# Side-chain replacements in an antibody Fv against aryl-sulfate sulfotransferase

The target was aryl-sulfate sulfotransferase from Rhodobacterales, or possibly one domain of it.

Target sequence: MRPRKRSLILNGHNTSVSLEDLFWEELKNIAKEEELSINQLVAKIDESRNFEKSGLATELREFVLKHHLKKK

Starting Fv: VH: QVQLVQSGAEVKKPGSSVKVSCKASGYSITSHKLSWVRQAPGQGLEYLGYINPYDGTTNYNEKFKGRVTITADKSTSTAYMELSSLRSEDTAVYYCARLGTALEPRYSAGVWGQGTMVTVSS VL: DVVMTQSPLSLPVTLGQPASISCRSSQSVLDSFGTNFLNWFQQRPGQSPRRLIYKGSDRASGVPDRFSGSGSGTDFTLKISRVEAEDVGVYYCMQKYYEPNTFGQGTKLEIK

Predicted structure:
């Protein structure tokens, strides 16, 4: 499964992230449950990162994994 | 604390329009979608649609498409639902609601406005 | 639209006894990652609704643990282990997987 470029608008700025379909589709479903757009969800995840960081793609993959492992 | 406060009750004639307001406080209105739900007297809940104030996108239940318009004003933290061409069967309590669980578990029960009674009669 | 069918529509219960409400959806509301997009709401007389359960089984904040949700896909159940006087009201299931979101008809719980 290979990462694909995903276009985003974060805080008014165009950006992109490379994510595999599996993670991208689950991010979209999490956004649906949380009643956020995909941009809003990613912005919230990006805001919770400290300045010292793995890249955005790594943080999103970790978020999806942690979300899936949680009861809620 | 997060709160949604709606405008007061309205009595309308058939064929007219009503615009119900929903003022949000305790959070940024752009951080969540706001949904509109109605309930006719003695009946169940019916979903009207939502707005995402972040980008202004809306989605409407097809049953009401063409008669319902949902808007938001970021500067006043207020969402609006306008229903046109009113009929007697539009008599209902209209609710705004923030129904996402979001990343704030303390609001996972949802945040609902108090409801606005709209009565359509001649 | 996805049709949500509740059973029973009227549920008289003796105080302290269990109650069970069924909800069936016309299409599965389970995603490929195992999330059920199914909520349960309670509406007490004269009040706005509040969410009791989301994701089919997760209890919302402030909801007593005598409320539980179970089921998956198309068949869901809300249970109250011991009914209290404050539980009087109407209970709705709602799916949010497909647009538009749709509610069940409601189940009116009464103390007999």
């Amino acid at each position: 499964m290979r990462p694909r470029k995903r276009s985003l608008i974060l805080n008014g700025h165009n950006t992109s992230v490379s994510l595999e379909d599996l993670f991208w589709e689950e991010l979209k479903n999490i956004a649906k449950e949380e009643e956020l757009s995909i941009n809003q969800l990613v912005a919230k995840i990006d805001e919770s990162r400290n300045f010292e960081k793995s890249g955005l793609a790594t943080e999103l993959r970790e978020f999806v994994l942690k979300h899936h492992l949680k009861k809620k | 604390q997060v709160q949604l406060v709606q405008s007061g009750a309205e009595v309308k004639k058939p064929g007219s329009s009503v615009k119900v307001s929903c003022k949000a406080s305790g959070y940024s209105i752009t951080s969540h979608k706001l949904s509109w739900v109605r309930q006719a007297p003695g009946q169940g809940l019916e979903y009207l649609g939502y707005i995402n104030p972040y980008d202004g996108t809306t989605n409407y239940n097809e049953k009401f498409k063409g008669r319902v318009t949902i808007t938001a004003d970021k500067s006043t933290s207020t969402a609006y639902m306008e229903l046109s061409s009113l009929r007697s069967e539009d008599t209902a309590v209209y609710y705004c609601a923030r129904l996402g669980t979001a990343l704030e578990p303390r609001y996972s029960a949802g945040v609902w406005g108090q409801g606005t009674m709209v009565t359509v009669s001649s | 639209d996805v049709v949500m069918t509740q059973s029973p529509l009227s549920l008289p219960v003796t105080l302290g006894q269990p109650a069970s409400i069924s909800c069936r959806s016309s299409q599965s509301v389970l995603d490929s990652f195992g999330t059920n997009f199914l909520n349960w709401f309670q509406q007490r007389p004269g009040q706005s609704p509040r969410r009791l359960i989301y994701k089919g089984s997760d209890r919302a904040s402030g909801v007593p643990d005598r409320f539980s949700g179970s089921g998956s896909g198309t068949d869901f159940t809300l249970k109250i282990s011991r009914v209290e006087a404050e539980d009087v009201g109407v209970y709705y299931c709602m799916q949010k997987y497909y647009e538009p979101n749709t509610f069940g008809q409601g189940t009116k719980l009464e103390i007999k």

All structures and binding effects described here were computed, and none was measured.

## The surface facing target residues E33 to Q40

The first step was H:A102R in CDR-H3 (H: and L: mark the binder's heavy and light chains, target residues have no prefix, and each chain is numbered sequentially). The alanine had hydrogen-bonded to target E34 through its backbone. Introducing arginine lowered the predicted affinity greatly, and the variant could not be placed reliably on the target. The long, charged side chain may have been hard to accommodate. The starting Fv remained the parent, meaning the best design so far.

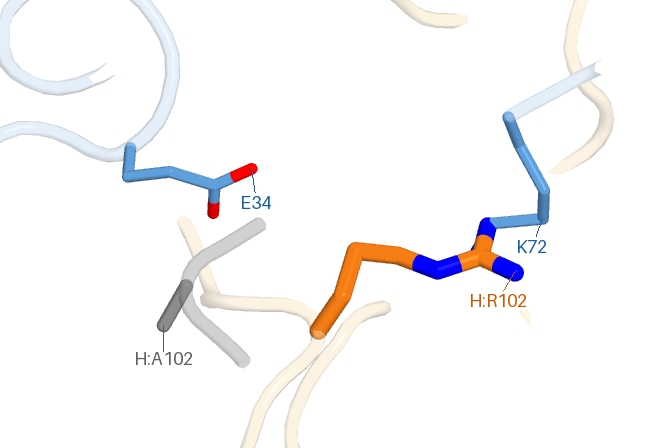
H:A102R laid onto the parent's pose near target E34 and K72, with the old side chain gray, the new one orange and target residues blue. Each close-up shows one of several predicted models, with close polar atoms joined by dashes; only those that persist from model to model count as bonds in the text.

The next step, H:A102Y, replaced the same alanine beside E34 with an aromatic residue. The predicted interface was far worse than that of the parent. Again no dependable binding geometry emerged, so the contacts could not explain why tyrosine suited this parent so poorly.

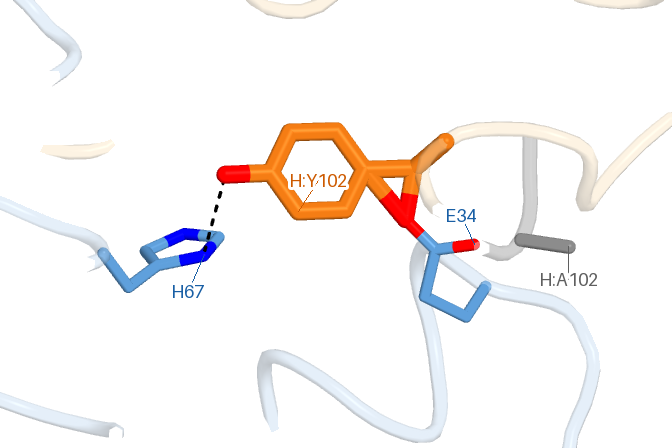
H:A102Y with target E34 and H67.

In CDR-H1, H:H32S replaced a histidine that only grazed E34, E35, L36 and Q40. The variant was predicted to engage the target more strongly than the parent did, and it became the new parent. Serine touched the same residues just as lightly, but H:L103 gained packing against L41 and L:K96 gained a salt bridge to E33. The benefit was probably indirect, with removal of the imidazole letting other loops settle against the target.

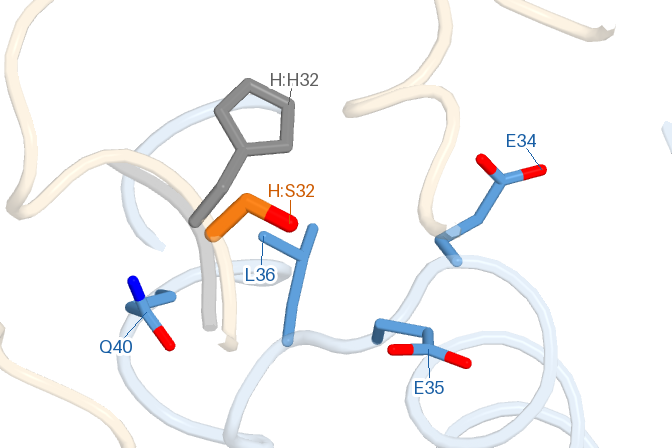
H:H32S with target E34, E35, L36 and Q40.

H:S32E then placed a carboxylate at this lightly contacting position. Introduced into this binder, it was a large setback for predicted binding, and the arrangement of the complex became uncertain. Repulsion from the neighboring target glutamates E34 and E35 was a plausible cause.

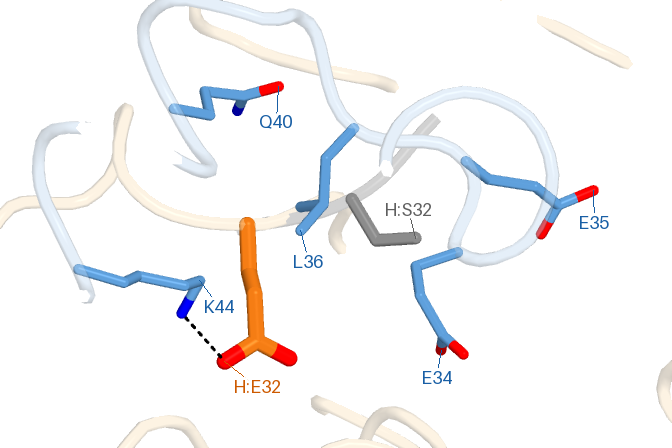
H:S32E with target E34, E35, L36, Q40 and K44.

The following step combined H:S35N in CDR-H1 with L:Y54K in the light-chain framework. The serine had made marginal contact with E35, and the tyrosine with E33. For the binder carrying both, the computed association was favored over that of the parent, and both were carried forward. H:N35 hydrogen-bonded to E35 and L:K54 formed salt bridges with E33 and E34, although a backbone hydrogen bond from H:L103 to E34 was lost. A longer hydrogen-bond donor and a cation would each suit these glutamates, but their contributions could not be separated.

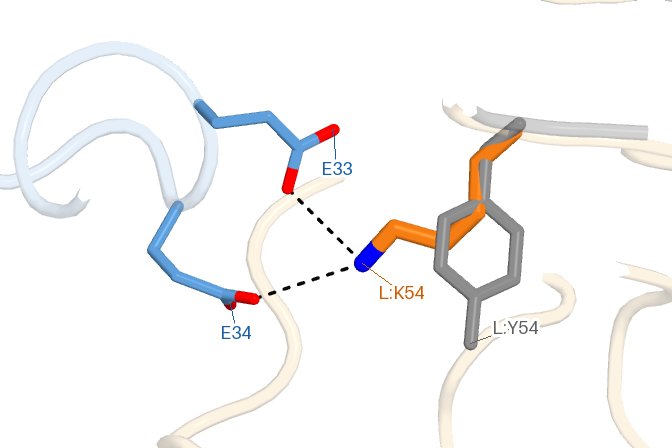
L:Y54K with target E33 and E34.

In CDR-H2, H:Y54H exchanged a tyrosine that rested against Q40. Introducing histidine kept the predicted affinity about the same, and the parent was retained. The smaller ring also lay against Q40, suggesting that either flat side chain could supply this contact.

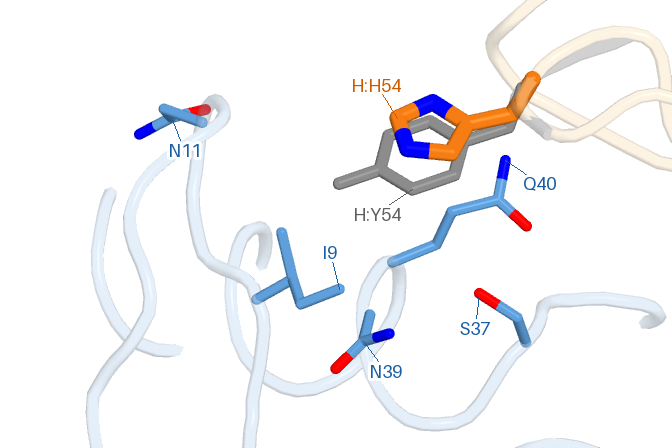
H:Y54H with target I9, N11, S37, N39 and Q40.

## The light-chain loops and CDR-H3 against the target helices

L:F37N replaced a CDR-L1 phenylalanine that lay against the helical residues K32 and E33. The modelled interface was much poorer than the parent's. Asparagine held no lasting contact with the target, and the L:D31 hydrogen bond to N29, the L:K54 salt bridge to E34 and the packing of L:K96 against E33 all disappeared. The ring probably covered the aliphatic parts of the target side chains while keeping its polar neighbors in register.

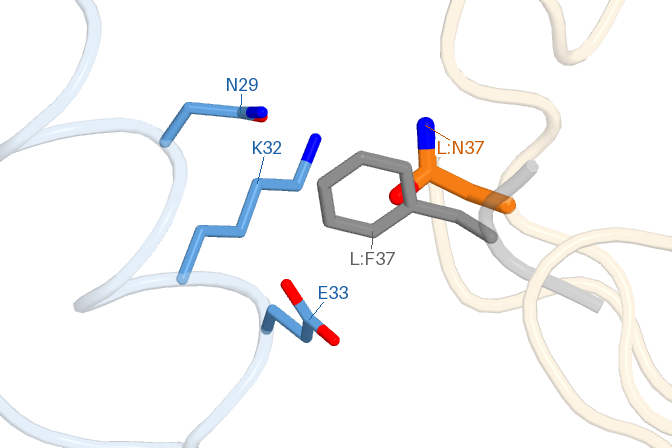
L:F37N with target N29, K32 and E33.

L:F37M put a flexible, nonpolar chain in place of the same ring over K32 and E33. This variant was predicted to engage the target less strongly than the parent did. Methionine contacted N29 and E33, L:F33 gained packing against V64 and H68, and L:K55 gained a hydrogen bond to H67, but L:K54 again lost E34. Hydrophobicity seemed to replace only part of what the ring provided, and the added contacts did not make up the difference.

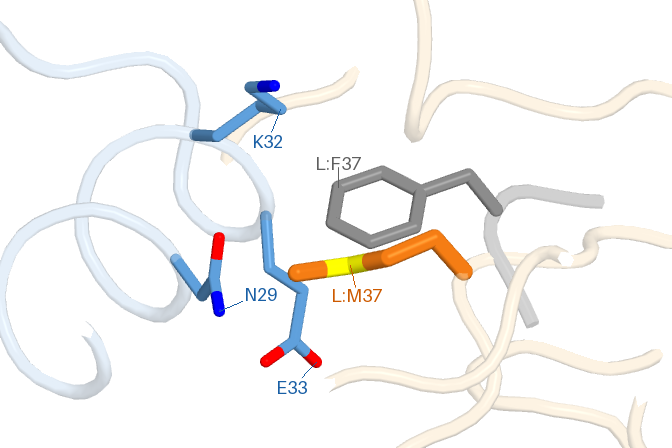
L:F37M with target N29, K32 and E33.

H:A102V was next paired with L:D58N in CDR-L2. In this parent the alanine merely brushed E34 and K44, and the aspartate had no persistent target partner. Together the replacements were neutral for predicted binding, and neither was kept. Valine made the same faint contacts, asparagine remained unengaged, and H:L103 lost its packing against F63. Neither new side chain appeared to offer the target much, although opposing effects could have cancelled.

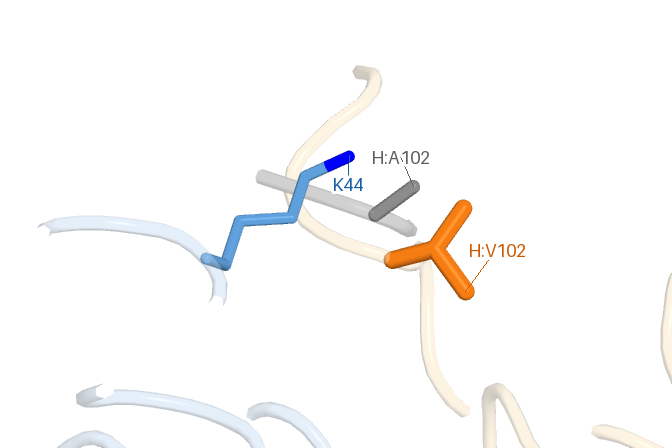
H:A102V with target K44.

Also in CDR-L2, L:S57Y enlarged a serine that had no stable contact with the target. For the binder carrying it, the expected association was on par with that of the parent, which stayed in place. Tyrosine just reached K71, probably too glancing a contact to matter.

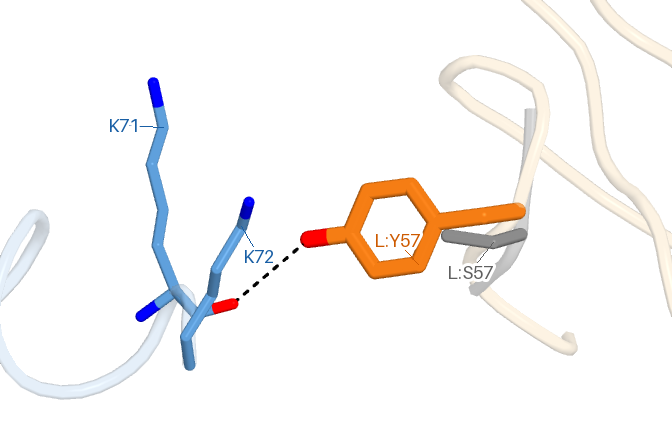
L:S57Y with target K71 and K72.

The next step joined H:L103Y with L:F37Y. The CDR-H3 leucine had nestled among E34, L41, K44 and F63, while the phenylalanine covered K32 and E33. Introducing the two tyrosines left the predicted affinity essentially unchanged, and the pair was not adopted. H:Y103 packed only against E34, whereas L:Y37 kept the ring's contacts and added a hydrogen bond to the backbone of N29. L:K54 lost its salt bridge to E33. Gains and losses may have balanced.

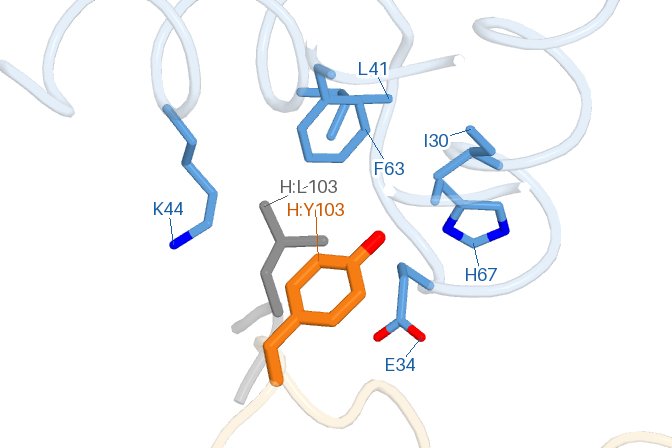
H:L103Y with target I30, E34, L41, K44, F63 and H67.

H:T101V exchanged a hydroxyl for a methyl group in a CDR-H3 threonine that hydrogen-bonded to E34 through both side chain and backbone. The computed interface was worse than that of the parent. Valine scarcely contacted E34, and L:K54 lost its salt bridge to that residue, although the backbones of H:A102 and H:L103 gained hydrogen bonds to it. Since valine and threonine are similar in shape, the missing hydroxyl was the likely cause.

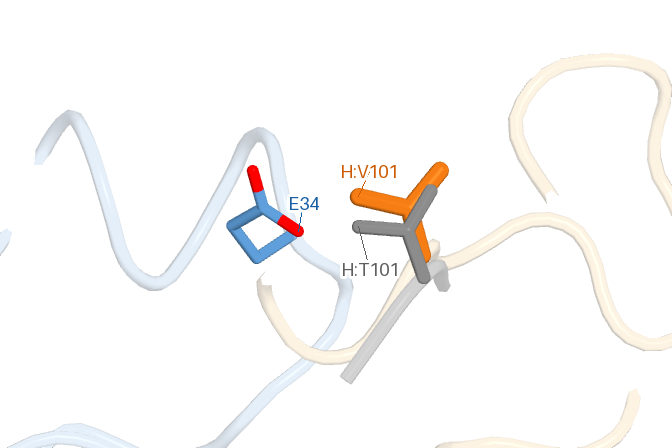
H:T101V with target E34.

L:F37Y was then made alone, adding a hydroxyl to the ring over K32 and E33. The variant was predicted to engage the target less strongly than the parent did. Tyrosine preserved that packing and again bonded to the N29 backbone, so the contacts did not account for the decline. Comparison with the neutral double replacement suggested that H:L103Y had offset a cost of L:F37Y in that combination.

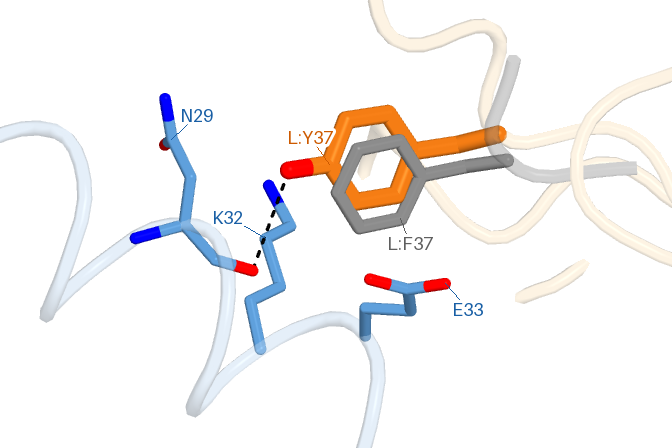
L:F37Y with target N29, K32 and E33.

L:K55E reversed the charge of a CDR-L2 lysine that leaned against E33. In this binder the replacement was a severe setback for modelled binding, and no trustworthy placement on the target was obtained. A carboxylate beside E33 would be expected to turn a favorable electrostatic environment into a repulsive one.

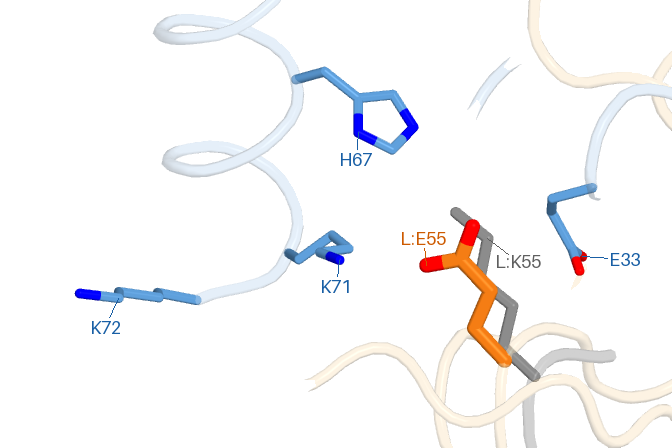
L:K55E with target E33, H67, K71 and K72.

## The surroundings of target E35, K44 and K71

H:S32I placed a branched, nonpolar residue where serine lightly touched E34, E35, L36 and Q40. For this binder the predicted association matched that of the parent, and serine was retained. Isoleucine packed against E35 and L36 without evident benefit. Small size was therefore apparently not required here, which supported charge as the difficulty with glutamate.

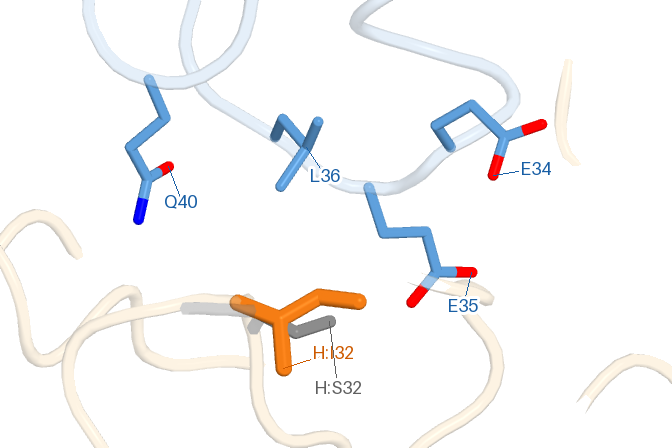
H:S32I with target E34, E35, L36 and Q40.

In CDR-L3, L:N101R replaced an asparagine that made no sustained contact with the target. Introducing arginine raised the predicted affinity, and this variant became the parent. L:R101 formed a salt bridge with E35, and H:L99 gained packing against the same glutamate. The longer side chain probably spanned a gap that asparagine could not, bringing positive charge to a carboxylate already met by H:N35 and L:K96.

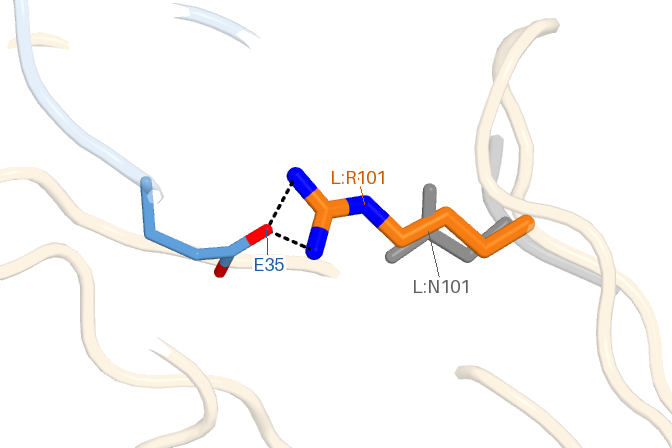
L:N101R with target E35.

L:T35E altered a CDR-L1 threonine that hydrogen-bonded to K71. The predicted interface was less favorable than the parent's. Although glutamate could in principle have paired with that lysine, it found no regular partner, and L:K54 lost its salt bridge to E34. Both the forfeited hydrogen bond and the added negative charge near an acidic surface may have contributed.

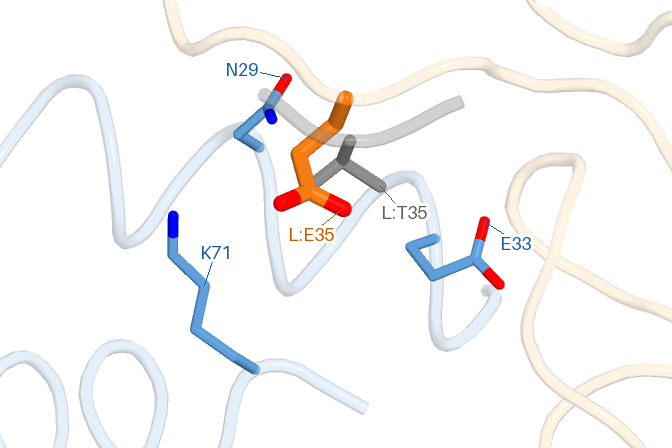
L:T35E with target N29, E33 and K71.

H:A102Y was then made in the current parent, where the alanine only skimmed K44. The variant was predicted to engage the target about as strongly as the parent did, and it was not carried forward. Tyrosine lay against L36 and K44. The same replacement had been highly unfavorable in the starting Fv, so the intervening changes may have anchored the complex well enough to accommodate the ring.

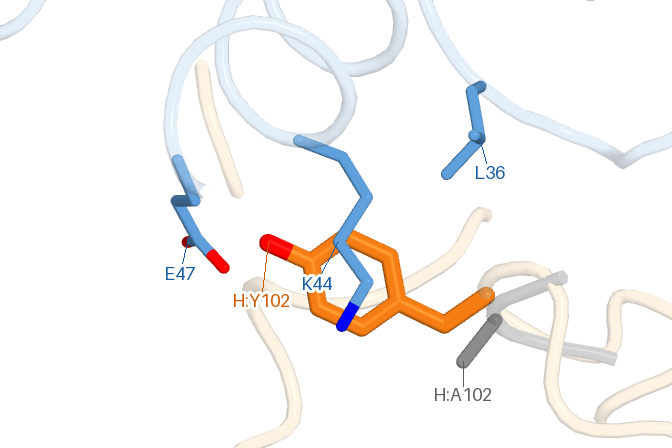
H:A102Y with target L36, K44 and E47.

## The interface as a whole

The best design in the series carried H:H32S, H:S35N, L:Y54K and L:N101R. Its predicted binding was far better than that of the starting Fv, and its interface was modelled with moderate confidence.

Final Fv: VH: QVQLVQSGAEVKKPGSSVKVSCKASGYSITSSKLNWVRQAPGQGLEYLGYINPYDGTTNYNEKFKGRVTITADKSTSTAYMELSSLRSEDTAVYYCARLGTALEPRYSAGVWGQGTMVTVSS VL: DVVMTQSPLSLPVTLGQPASISCRSSQSVLDSFGTNFLNWFQQRPGQSPRRLIKKGSDRASGVPDRFSGSGSGTDFTLKISRVEAEDVGVYYCMQKYYEPRTFGQGTKLEIK

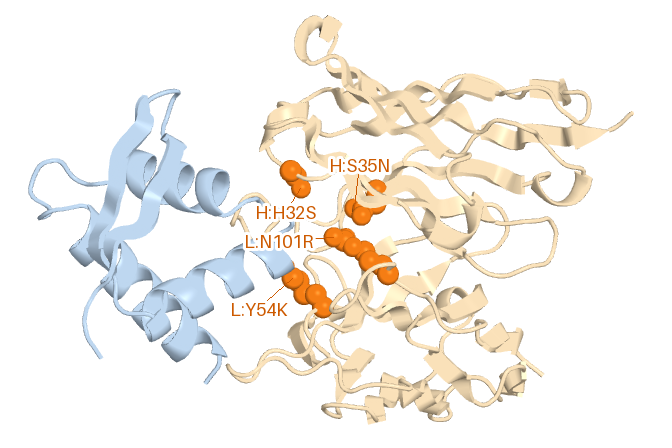
The final complex, with the target pale blue, the binder pale orange and the side chains that differ from the start as orange spheres.

Above all, the predictions favored surrounding target E33, E34 and E35 with cations and hydrogen-bond donors. L:K54, L:K96 and L:R101 supplied salt bridges, L:K55 lay against E33, and H:N35, the H:T101 hydroxyl and the H:K33 backbone supplied hydrogen bonds.

Around this center, phenylalanine was preferred at L:37 over asparagine, methionine or tyrosine, threonine over glutamate at L:35, and serine or isoleucine over histidine or glutamate at H:32. Either ring tested at H:54 served against Q40, which also bonded to H:N52 and the H:T30 backbone. H:L103 provided nonpolar contact with L41 and F63, and L:F33 with L22, although neither was varied alone.

The predictions argued against acidic residues at H:32, L:35 and L:55, and against removing the ring at L:37 or the hydroxyl at H:101. Alanine remained the safest choice at H:102, where larger residues were neutral at best and, in the starting Fv, very costly.